Q: The target is a pyridoxamine 5'-phosphate oxidase N-terminal domain-containing protein from Solirubrobacter: MTSLRDLADESFVSLTTFRRSGEGVPTTVWVTADPDGDGLVVMTIDGSGKVKRVRGNPRVTLRPCGRLGKVDDDAPTVEATARVGAFTDRIEQAFKDAYGAEYHVIRGVERLTSDKQRVALHLTAA

The starting binder is a nanobody, numbered sequentially along its chain: QVQLQESGGGLVQAGGSLRLSCAASGNTSSIKGLGWYRQAPGKEREFVAAISKRGYTEYADSVKGRFTISRDNAKNTVYLQMNSLKPEDTAVYYCASLLGAYWGQGTQVTVSS

Computed backbone of the complex, before any changes:
């Protein structure tokens, strides 16, 4: 049985957020244990589709996935509730601790692709 | 900082088996996953297999069914069991972290016909 917190130890996680229609939209996300709670936190960009969808519908699902986003048929599905919050220094430190030097790779790619503000998604068990 | 050290490479006949090891040391709590890449002479480096901290595995199509990646968390070591080896598996095999921030020195695997 896979808990929400267990996914902090996965390399890649597919986060599905939902359109108003009910259509699920999967995106591959960076996750770690939430320093401010018992769940997970996702690092993302304000104004992204996943953030807009969460603001409209906080229900999300998560599955472990491969480096290109492929989800195996037998991968577990975890239900969660998402809340948008500020990307604080405490959250940034949590990502630095979890990813080590690879955090700098993530930040380098992000800086090349967006000038928008980072936000956090706080995920708690459904 | 993290150091990755491969071992277990060598010369093997086609159809044979080898087991590669990748021992991680240093700040291993900051490693979300490890994987294997390989590079044959004159070719680009290619993905072989990866395993997450929790044990989720991924394989390149060319090795699926023949190679098995596994991990021993107590030893901070990841293994690649390579069965039914073919001459085209000949390459230097590298252990690497999720996004390539850390790489091992490589271990040579040579498969003779």
């Amino acid at each position: 049985m896979t808990s929400l917190r267990d996914l902090a130890d996965e390399s890649f996680v597919s986060l599905t957020t939902f359109r108003r229609s009910g259509e699920g939209v999967p995106t591959t996300v960076w996750v770690t244990a939430d320093p401010d709670g018992d769940g997970l936190v996702v690092m993302t960009i304000d104004g992204s589709g996943k953030v807009k969808r969460v603001r409209g519908n906080p229900r999300v699902t998560l599955r472990p996935c491969g480096r290109l986003g492929k989800v195996d048929d037998d991968a577990p599905t975890v239900e969660a509730t998402a809340r948008v919050g500020a990307f604080t220094d405490r959250i940034e430190q949590a990502f630095k601790d979890a990813y080590g030097a690879e955090y700098h790779v993530i930040r380098g790619v992000e800086r090349l692709t967006s000038d928008k503000q980072r936000v956090a998604l706080h995920l708690t068990a459904a | 900082q993290v150091q990755l050290q491969e071992s277990g490479g060598g010369l093997v006949q086609a159809g044979g088996s080898l087991r590669l090891s990748c021992a991680a040391s240093g700040n291993t709590s900051s490693i979300k996953g490890l994987g294997w890449y390989r590079q044959a002479p004159g070719k680009e480096r290619e993905f072989v297999a990866a395993i997450s901290k929790r044990g989720y595995t991924e394989y390149a199509d060319s090795v699926k069914g023949r190679f098995t990646i596994s991990r021993d968390n107590a030893k901070n070591t990841v293994y690649l069991q390579m069965n039914s080896l073919k001459p085209e598996d000949t390459a230097v095999y590298y252990c690497a972290s999720l996004l390539g921030a850390y790489w091992g020195q490589g271990t040579q695997v040579t498969v003779s016909s």

A: None of these binders has been made or tested; all structures and outcomes are predictions.

Q: The binder's G33, in CDR1, grazes the target's S11. What does G33A do to predicted affinity?

A: It lowers it sharply, and no reliable binding pose emerges. There may be no room for even a methyl group, or the loop may need a backbone shape that favors glycine.

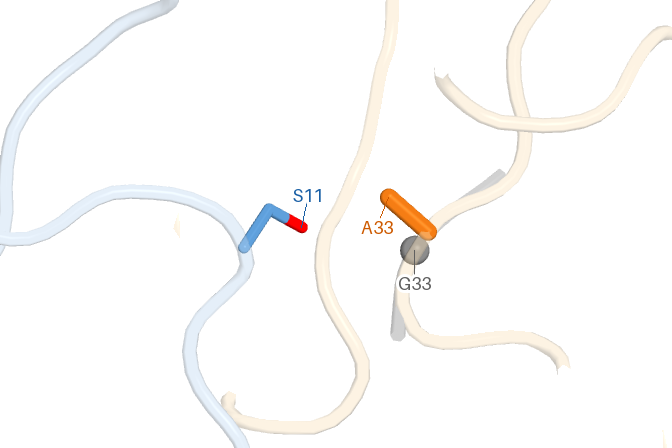
G33A beside the target's S11, with the old side chain gray, the new one orange and target residues blue. In every panel, a dashed line is a polar contact in that particular model; the text goes by what most predictions agree on, which may be fewer bonds.

Q: In CDR2, the binder's S52 hydrogen-bonds to the target's E10 and rests against E10 and S11. Does S52E reduce predicted affinity?

A: Yes, greatly. The pose shifts, placing the glutamate against the target's F12, G66 and R67, while the binder's K32 loses its hydrogen bonds to the backbone of target A8 and V31. In this setting, the longer, charged side chain seems unable to fit without disturbing other contacts.

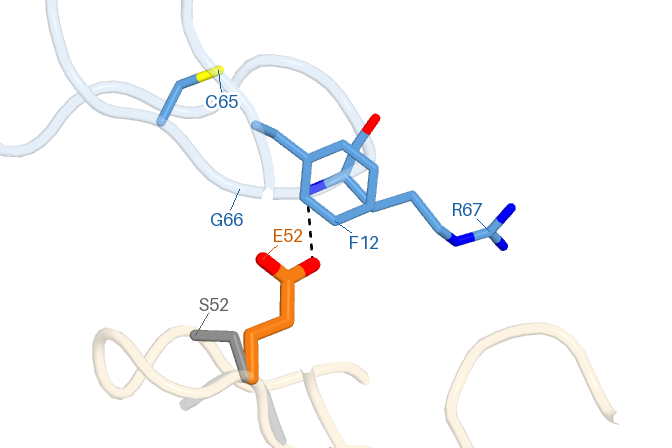
S52E with target F12, C65, G66 and R67, the old binder laid onto the new pose.

Q: The binder's S30, in CDR1, only brushes the target from D97 to G100. Estimate whether S30F improves, impairs or maintains binding.

A: It likely impairs it. The ring lies against target D97, Y99 and G100, but binder K32 loses its bond to V31 and binder S52 loses packing. The added bulk may nudge the loops out of place.

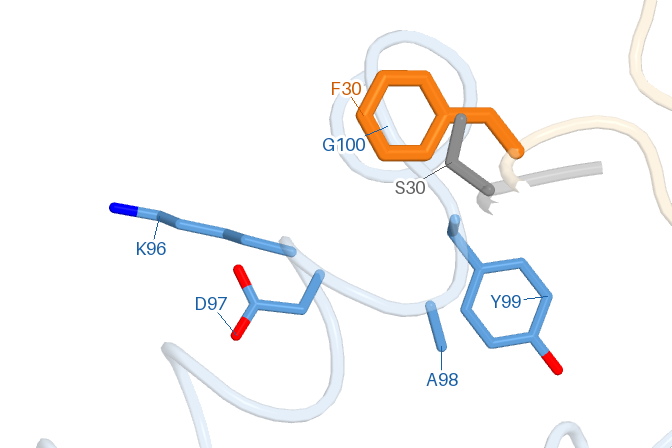
S30F with target K96, D97, A98, Y99 and G100.

Q: The binder's R54 forms salt bridges with target D6 and E10 and hydrogen-bonds to T2 and D9. Its CDR2 neighbor Y56 lies on target P64 and C65 and hydrogen-bonds to D72. Is R54Q with Y56F beneficial, detrimental or neutral?

A: Strongly detrimental, by prediction. Glutamine keeps the backbone bond to D9 but forms no salt bridges. Phenylalanine still packs but, lacking a hydroxyl, makes no hydrogen bonds to D72. Either mutation, or both, could be responsible.

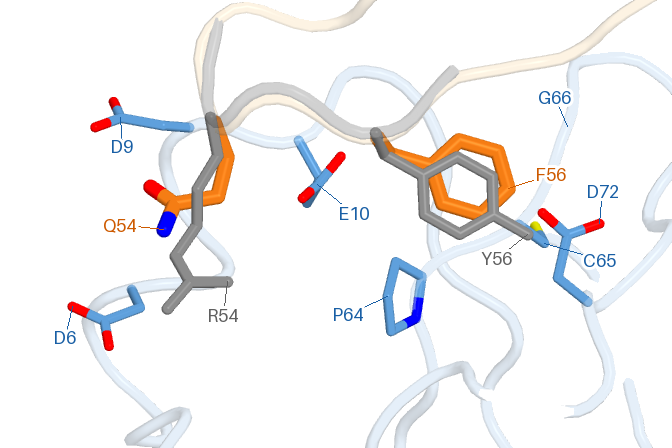
R54Q and Y56F with target D6, D9, E10, P64, C65, G66 and D72.

Q: In CDR3, the binder's L98 sits against target S11 and F12, its backbone bonded to target E102. Would the L98H variant outcompete the incumbent, our best design so far?

A: Plausibly not; they look evenly matched, so the starting design stays. Histidine covers the same two residues and hydrogen-bonds to E102 through its side chain. The site apparently tolerates a polar residue that preserves the packing.

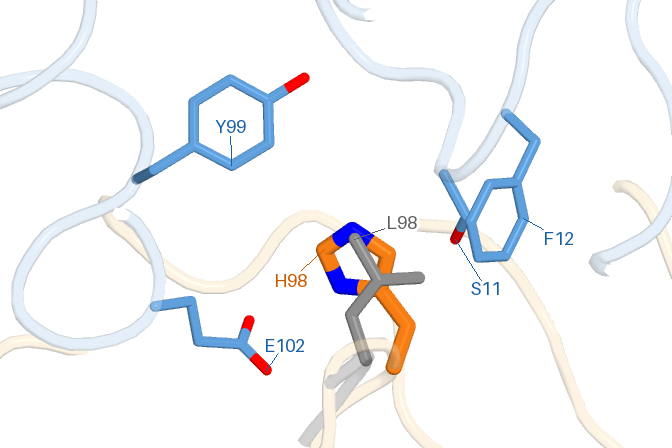
L98H with target S11, F12, Y99 and E102.

Q: Back at the binder's S30, with its faint contact along target D97 to G100, what does S30K do to predicted affinity?

A: It lowers it drastically, leaving no dependable pose, despite the nearby acidic D97. With phenylalanine also unfavorable, this position seems to prefer a small side chain.

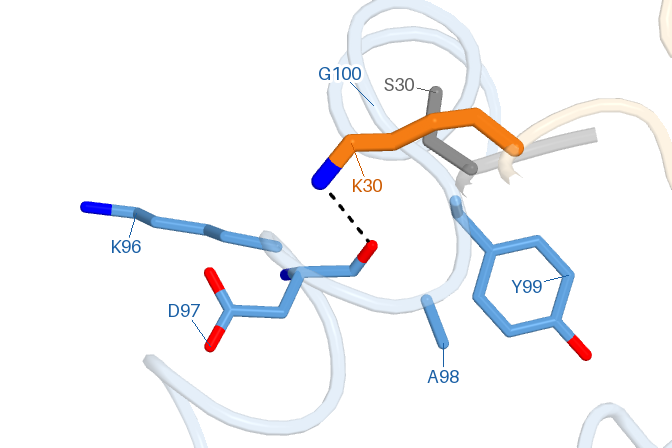
S30K with target K96, D97, A98, Y99 and G100.

Q: The binder's E58, in CDR2, touches target G66 and hydrogen-bonds to the backbone of R67. Does E58D reduce predicted affinity?

A: Yes. Aspartate keeps both contacts, although binder L98 loses its backbone bond to target E102. The shorter side chain might pull the binder slightly askew, but the local contacts do not explain the drop.

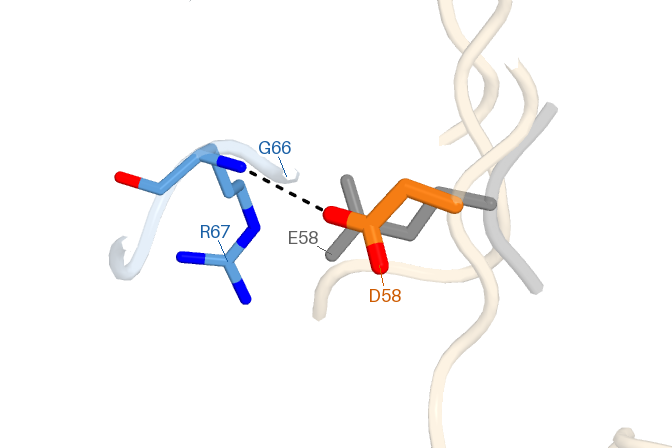
E58D with target G66 and R67.

Q: Take the binder's L98 again, resting on target S11 and F12. Estimate whether L98G improves, impairs or maintains binding.

A: It likely impairs it severely, and the model settles on no convincing pose. Glycine leaves nothing to cover F12 and may make CDR3 too flexible. Histidine avoided both problems.

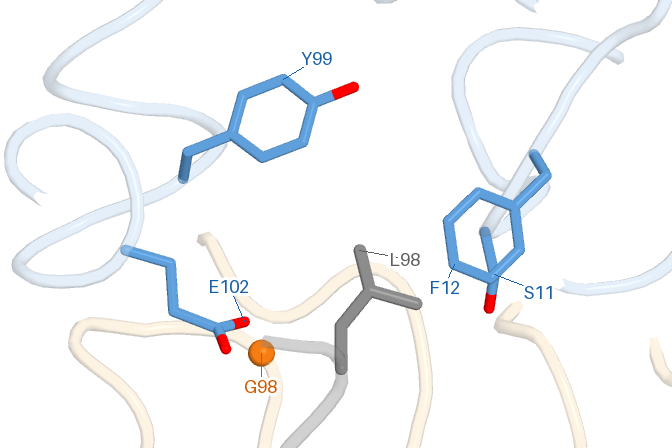
L98G with target S11, F12, Y99 and E102, the variant laid onto the earlier design's pose.

Q: The binder's R54 has those salt bridges to target D6 and E10. The binder's A101, in CDR3, touches the target's A101 and E102 and bonds to E102 through its backbone. Choose a label for R54G with A101V: beneficial, detrimental or neutral.

A: Beneficial, as modelled, and both mutations enter the new incumbent. Glycine gives up the salt bridges but keeps the backbone bond to target D9. Valine packs against target E102, and binder K32 gains contacts with target E10 and A98. The salt bridges appear dispensable here. Glycine may ease the CDR2 turn, or valine may seat CDR3 better; neither gets the credit alone.

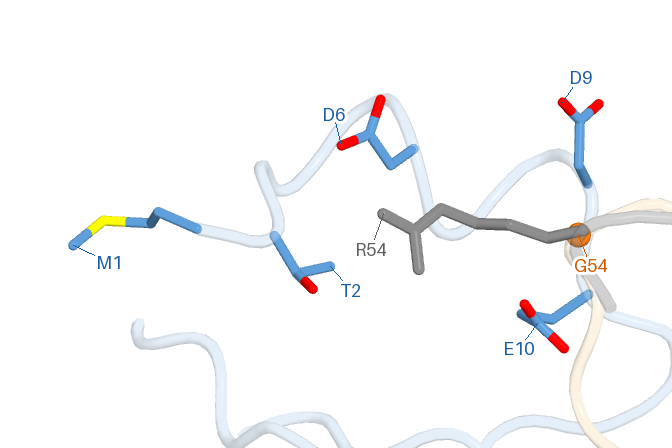
R54G with target M1, T2, D6, D9 and E10.

Q: The binder's Y56 now lies on target P64, C65 and D72 and hydrogen-bonds to D72. Would the Y56I variant outcompete the incumbent?

A: No, it would plausibly lose. Isoleucine touches target E10 and P64 but misses C65 and D72. A shorter, branched hydrocarbon probably cannot replace the ring's reach and its hydroxyl.

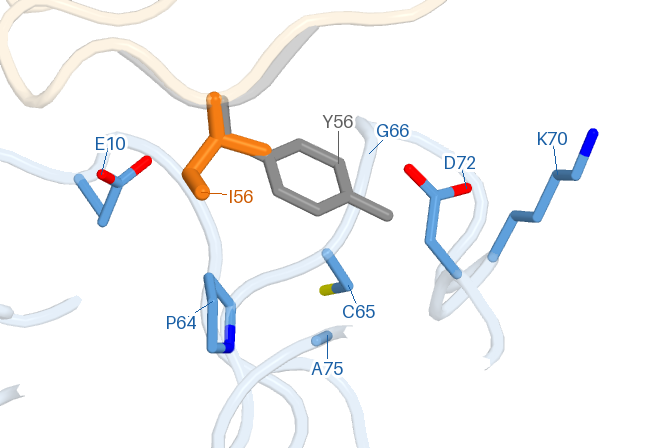
Y56I with target E10, P64, C65, G66, K70, D72 and A75.

Q: In the incumbent, binder L98 contacts target S11, F12 and Y99, with a backbone bond to E102. What does L98R do to predicted affinity?

A: It raises it, so R98 is carried forward. Arginine stays against F12 and its backbone now bonds to target R67, while binder L99 also reaches F12. Its long hydrocarbon stem may supply the packing that leucine and histidine offer and glycine lacks. No salt bridge appears, so charge pairing is not an evident cause.

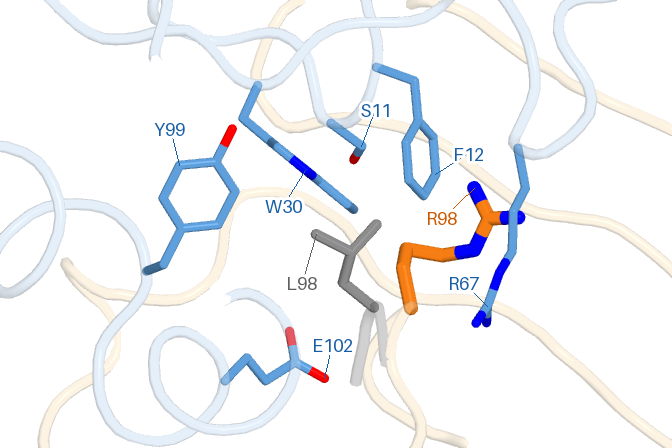
L98R with target S11, F12, W30, R67, Y99 and E102.

Q: The binder's K32, in CDR1, hydrogen-bonds to target S11, Y99 and the backbone of A8 and V31, and packs against E10 and Y99. Does K32Y reduce predicted affinity?

A: Yes, by a wide margin. Tyrosine rests on target D9 and A98 and makes none of those bonds. Lysine's slender chain probably delivers its amino group to a cluster of backbone oxygens that a rigid ring cannot reach.

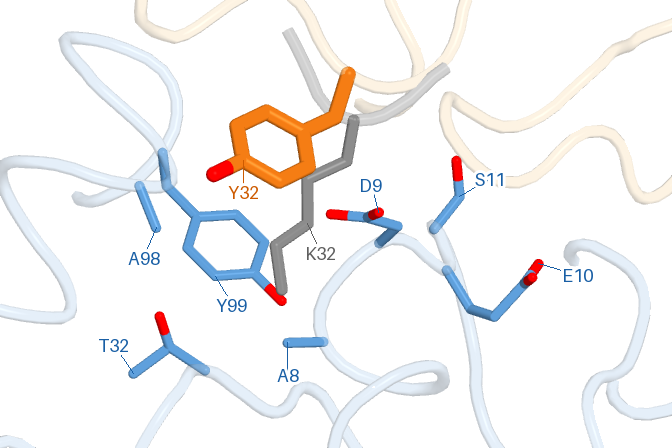
K32Y with target A8, D9, E10, S11, T32, A98 and Y99.

Q: Binder Y56 still covers target P64, C65 and D72, now hydrogen-bonding to the K70 backbone as well as D72. Estimate whether Y56A improves, impairs or maintains binding.

A: It likely impairs it. Alanine only skims target E10 and P64, and binder R98 ends up near the like-charged target R67. As with isoleucine, the loss suggests that tyrosine's broad face and polar tip suit this loop.

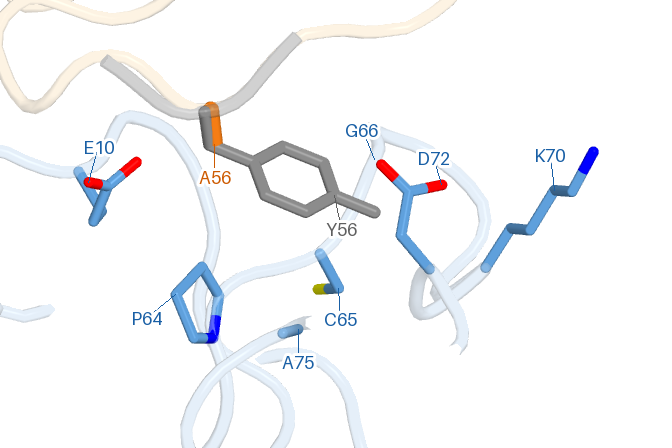
Y56A with target E10, P64, C65, G66, K70, D72 and A75.

Q: Binder S52 touches and hydrogen-bonds to target E10. On the incumbent, which carries R54G, A101V and L98R, is S52E beneficial, detrimental or neutral?

A: Beneficial in the prediction, and it is kept. Despite the nearby negative charge of E10, glutamate hydrogen-bonds to both the side chain and backbone of target S11. Binder G55 gains a backbone bond to E10, and binder Y56 trades its bond to the D72 backbone for one to G66.

The same mutation was strongly unfavorable in the starting design. Removing the nearby R54 side chain may have let CDR2 rearrange, though the other two mutations could also matter.

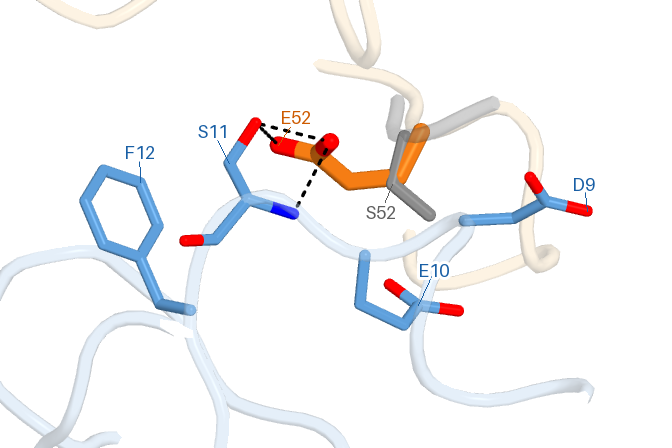
S52E with target D9, E10, S11 and F12.

Q: Binder E52 now holds target S11, and binder V101 lies against target E102 with a backbone bond to it. Would the variant with E52Y and V101I outcompete the incumbent?

A: No, it would plausibly lose by a long way, and it has no trustworthy pose. Tyrosine may crowd the space by S11, or isoleucine may unsettle CDR3. The pair cannot be separated.

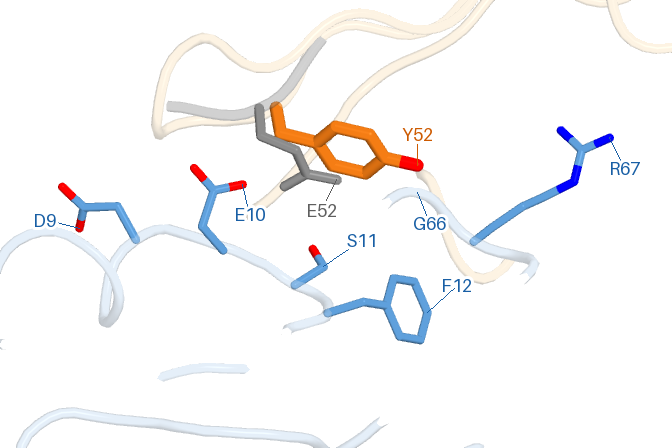
E52Y with target D9, E10, S11, F12, G66 and R67.

Q: Binder G54 makes a backbone-to-backbone hydrogen bond with target D9. What does G54K do to predicted affinity?

A: It lowers it steeply. Lysine forms a salt bridge with D9, but the backbone bond disappears, as does binder G55's bond to target E10. Beside E52, the turn may need glycine's flexibility more than it benefits from a charge pair.

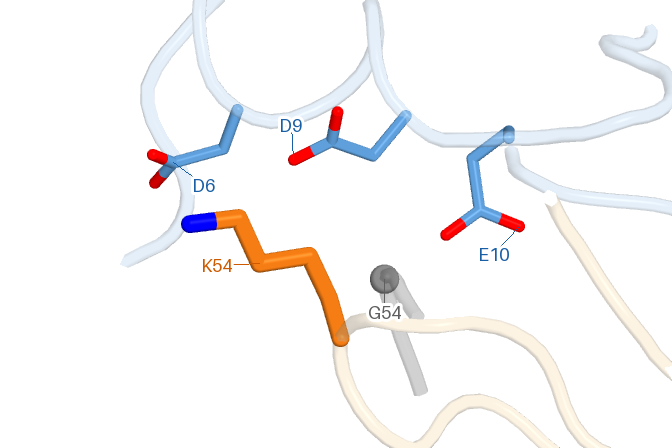
G54K with target D6, D9 and E10.

Q: Which design comes out best overall?

A: The incumbent with S52E, R54G, L98R and A101V has a confidently modelled interface and is predicted to bind far better than the start: QVQLQESGGGLVQAGGSLRLSCAASGNTSSIKGLGWYRQAPGKEREFVAAIEKGGYTEYADSVKGRFTISRDNAKNTVYLQMNSLKPEDTAVYYCASRLGVYWGQGTQVTVSS

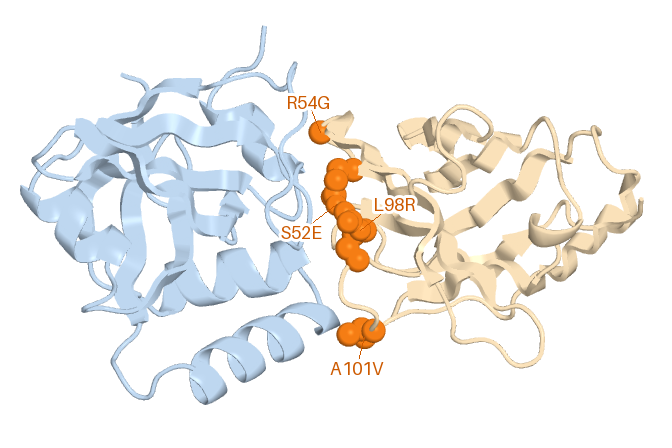
The whole final complex, with the target pale blue, the binder pale orange and side chains that differ from the start as orange spheres.

Q: What does this target want from a binder?

A: The predictions favor hydrogen bonding along the target's A8 to S11, much of it to backbone. Lysine at binder position 32 anchors that stretch, alongside small residues at 30 and 33. Glutamate at 52 suits S11, but only in the later design, where glycine at 54 and 55 holds D9 and E10. Tyrosine at 56 covers the target's P64 to G66, and glutamate is preferred to aspartate at 58.

In CDR3, they favor a substantial side chain at 98 against target F12, with arginine the best of those tried. Binder L99, never varied, meets a largely hydrophobic patch of target F12, W30, V105 and I106, while the backbone of binder residues 99 to 101 bonds to target E102. Valine at 101 fits, though its own contribution is unknown.

They argue against enlarging binder positions 30 or 33, putting tyrosine at 32, trimming 56, leaving 98 without a side chain, or trading the CDR2 backbone bonds for a salt bridge.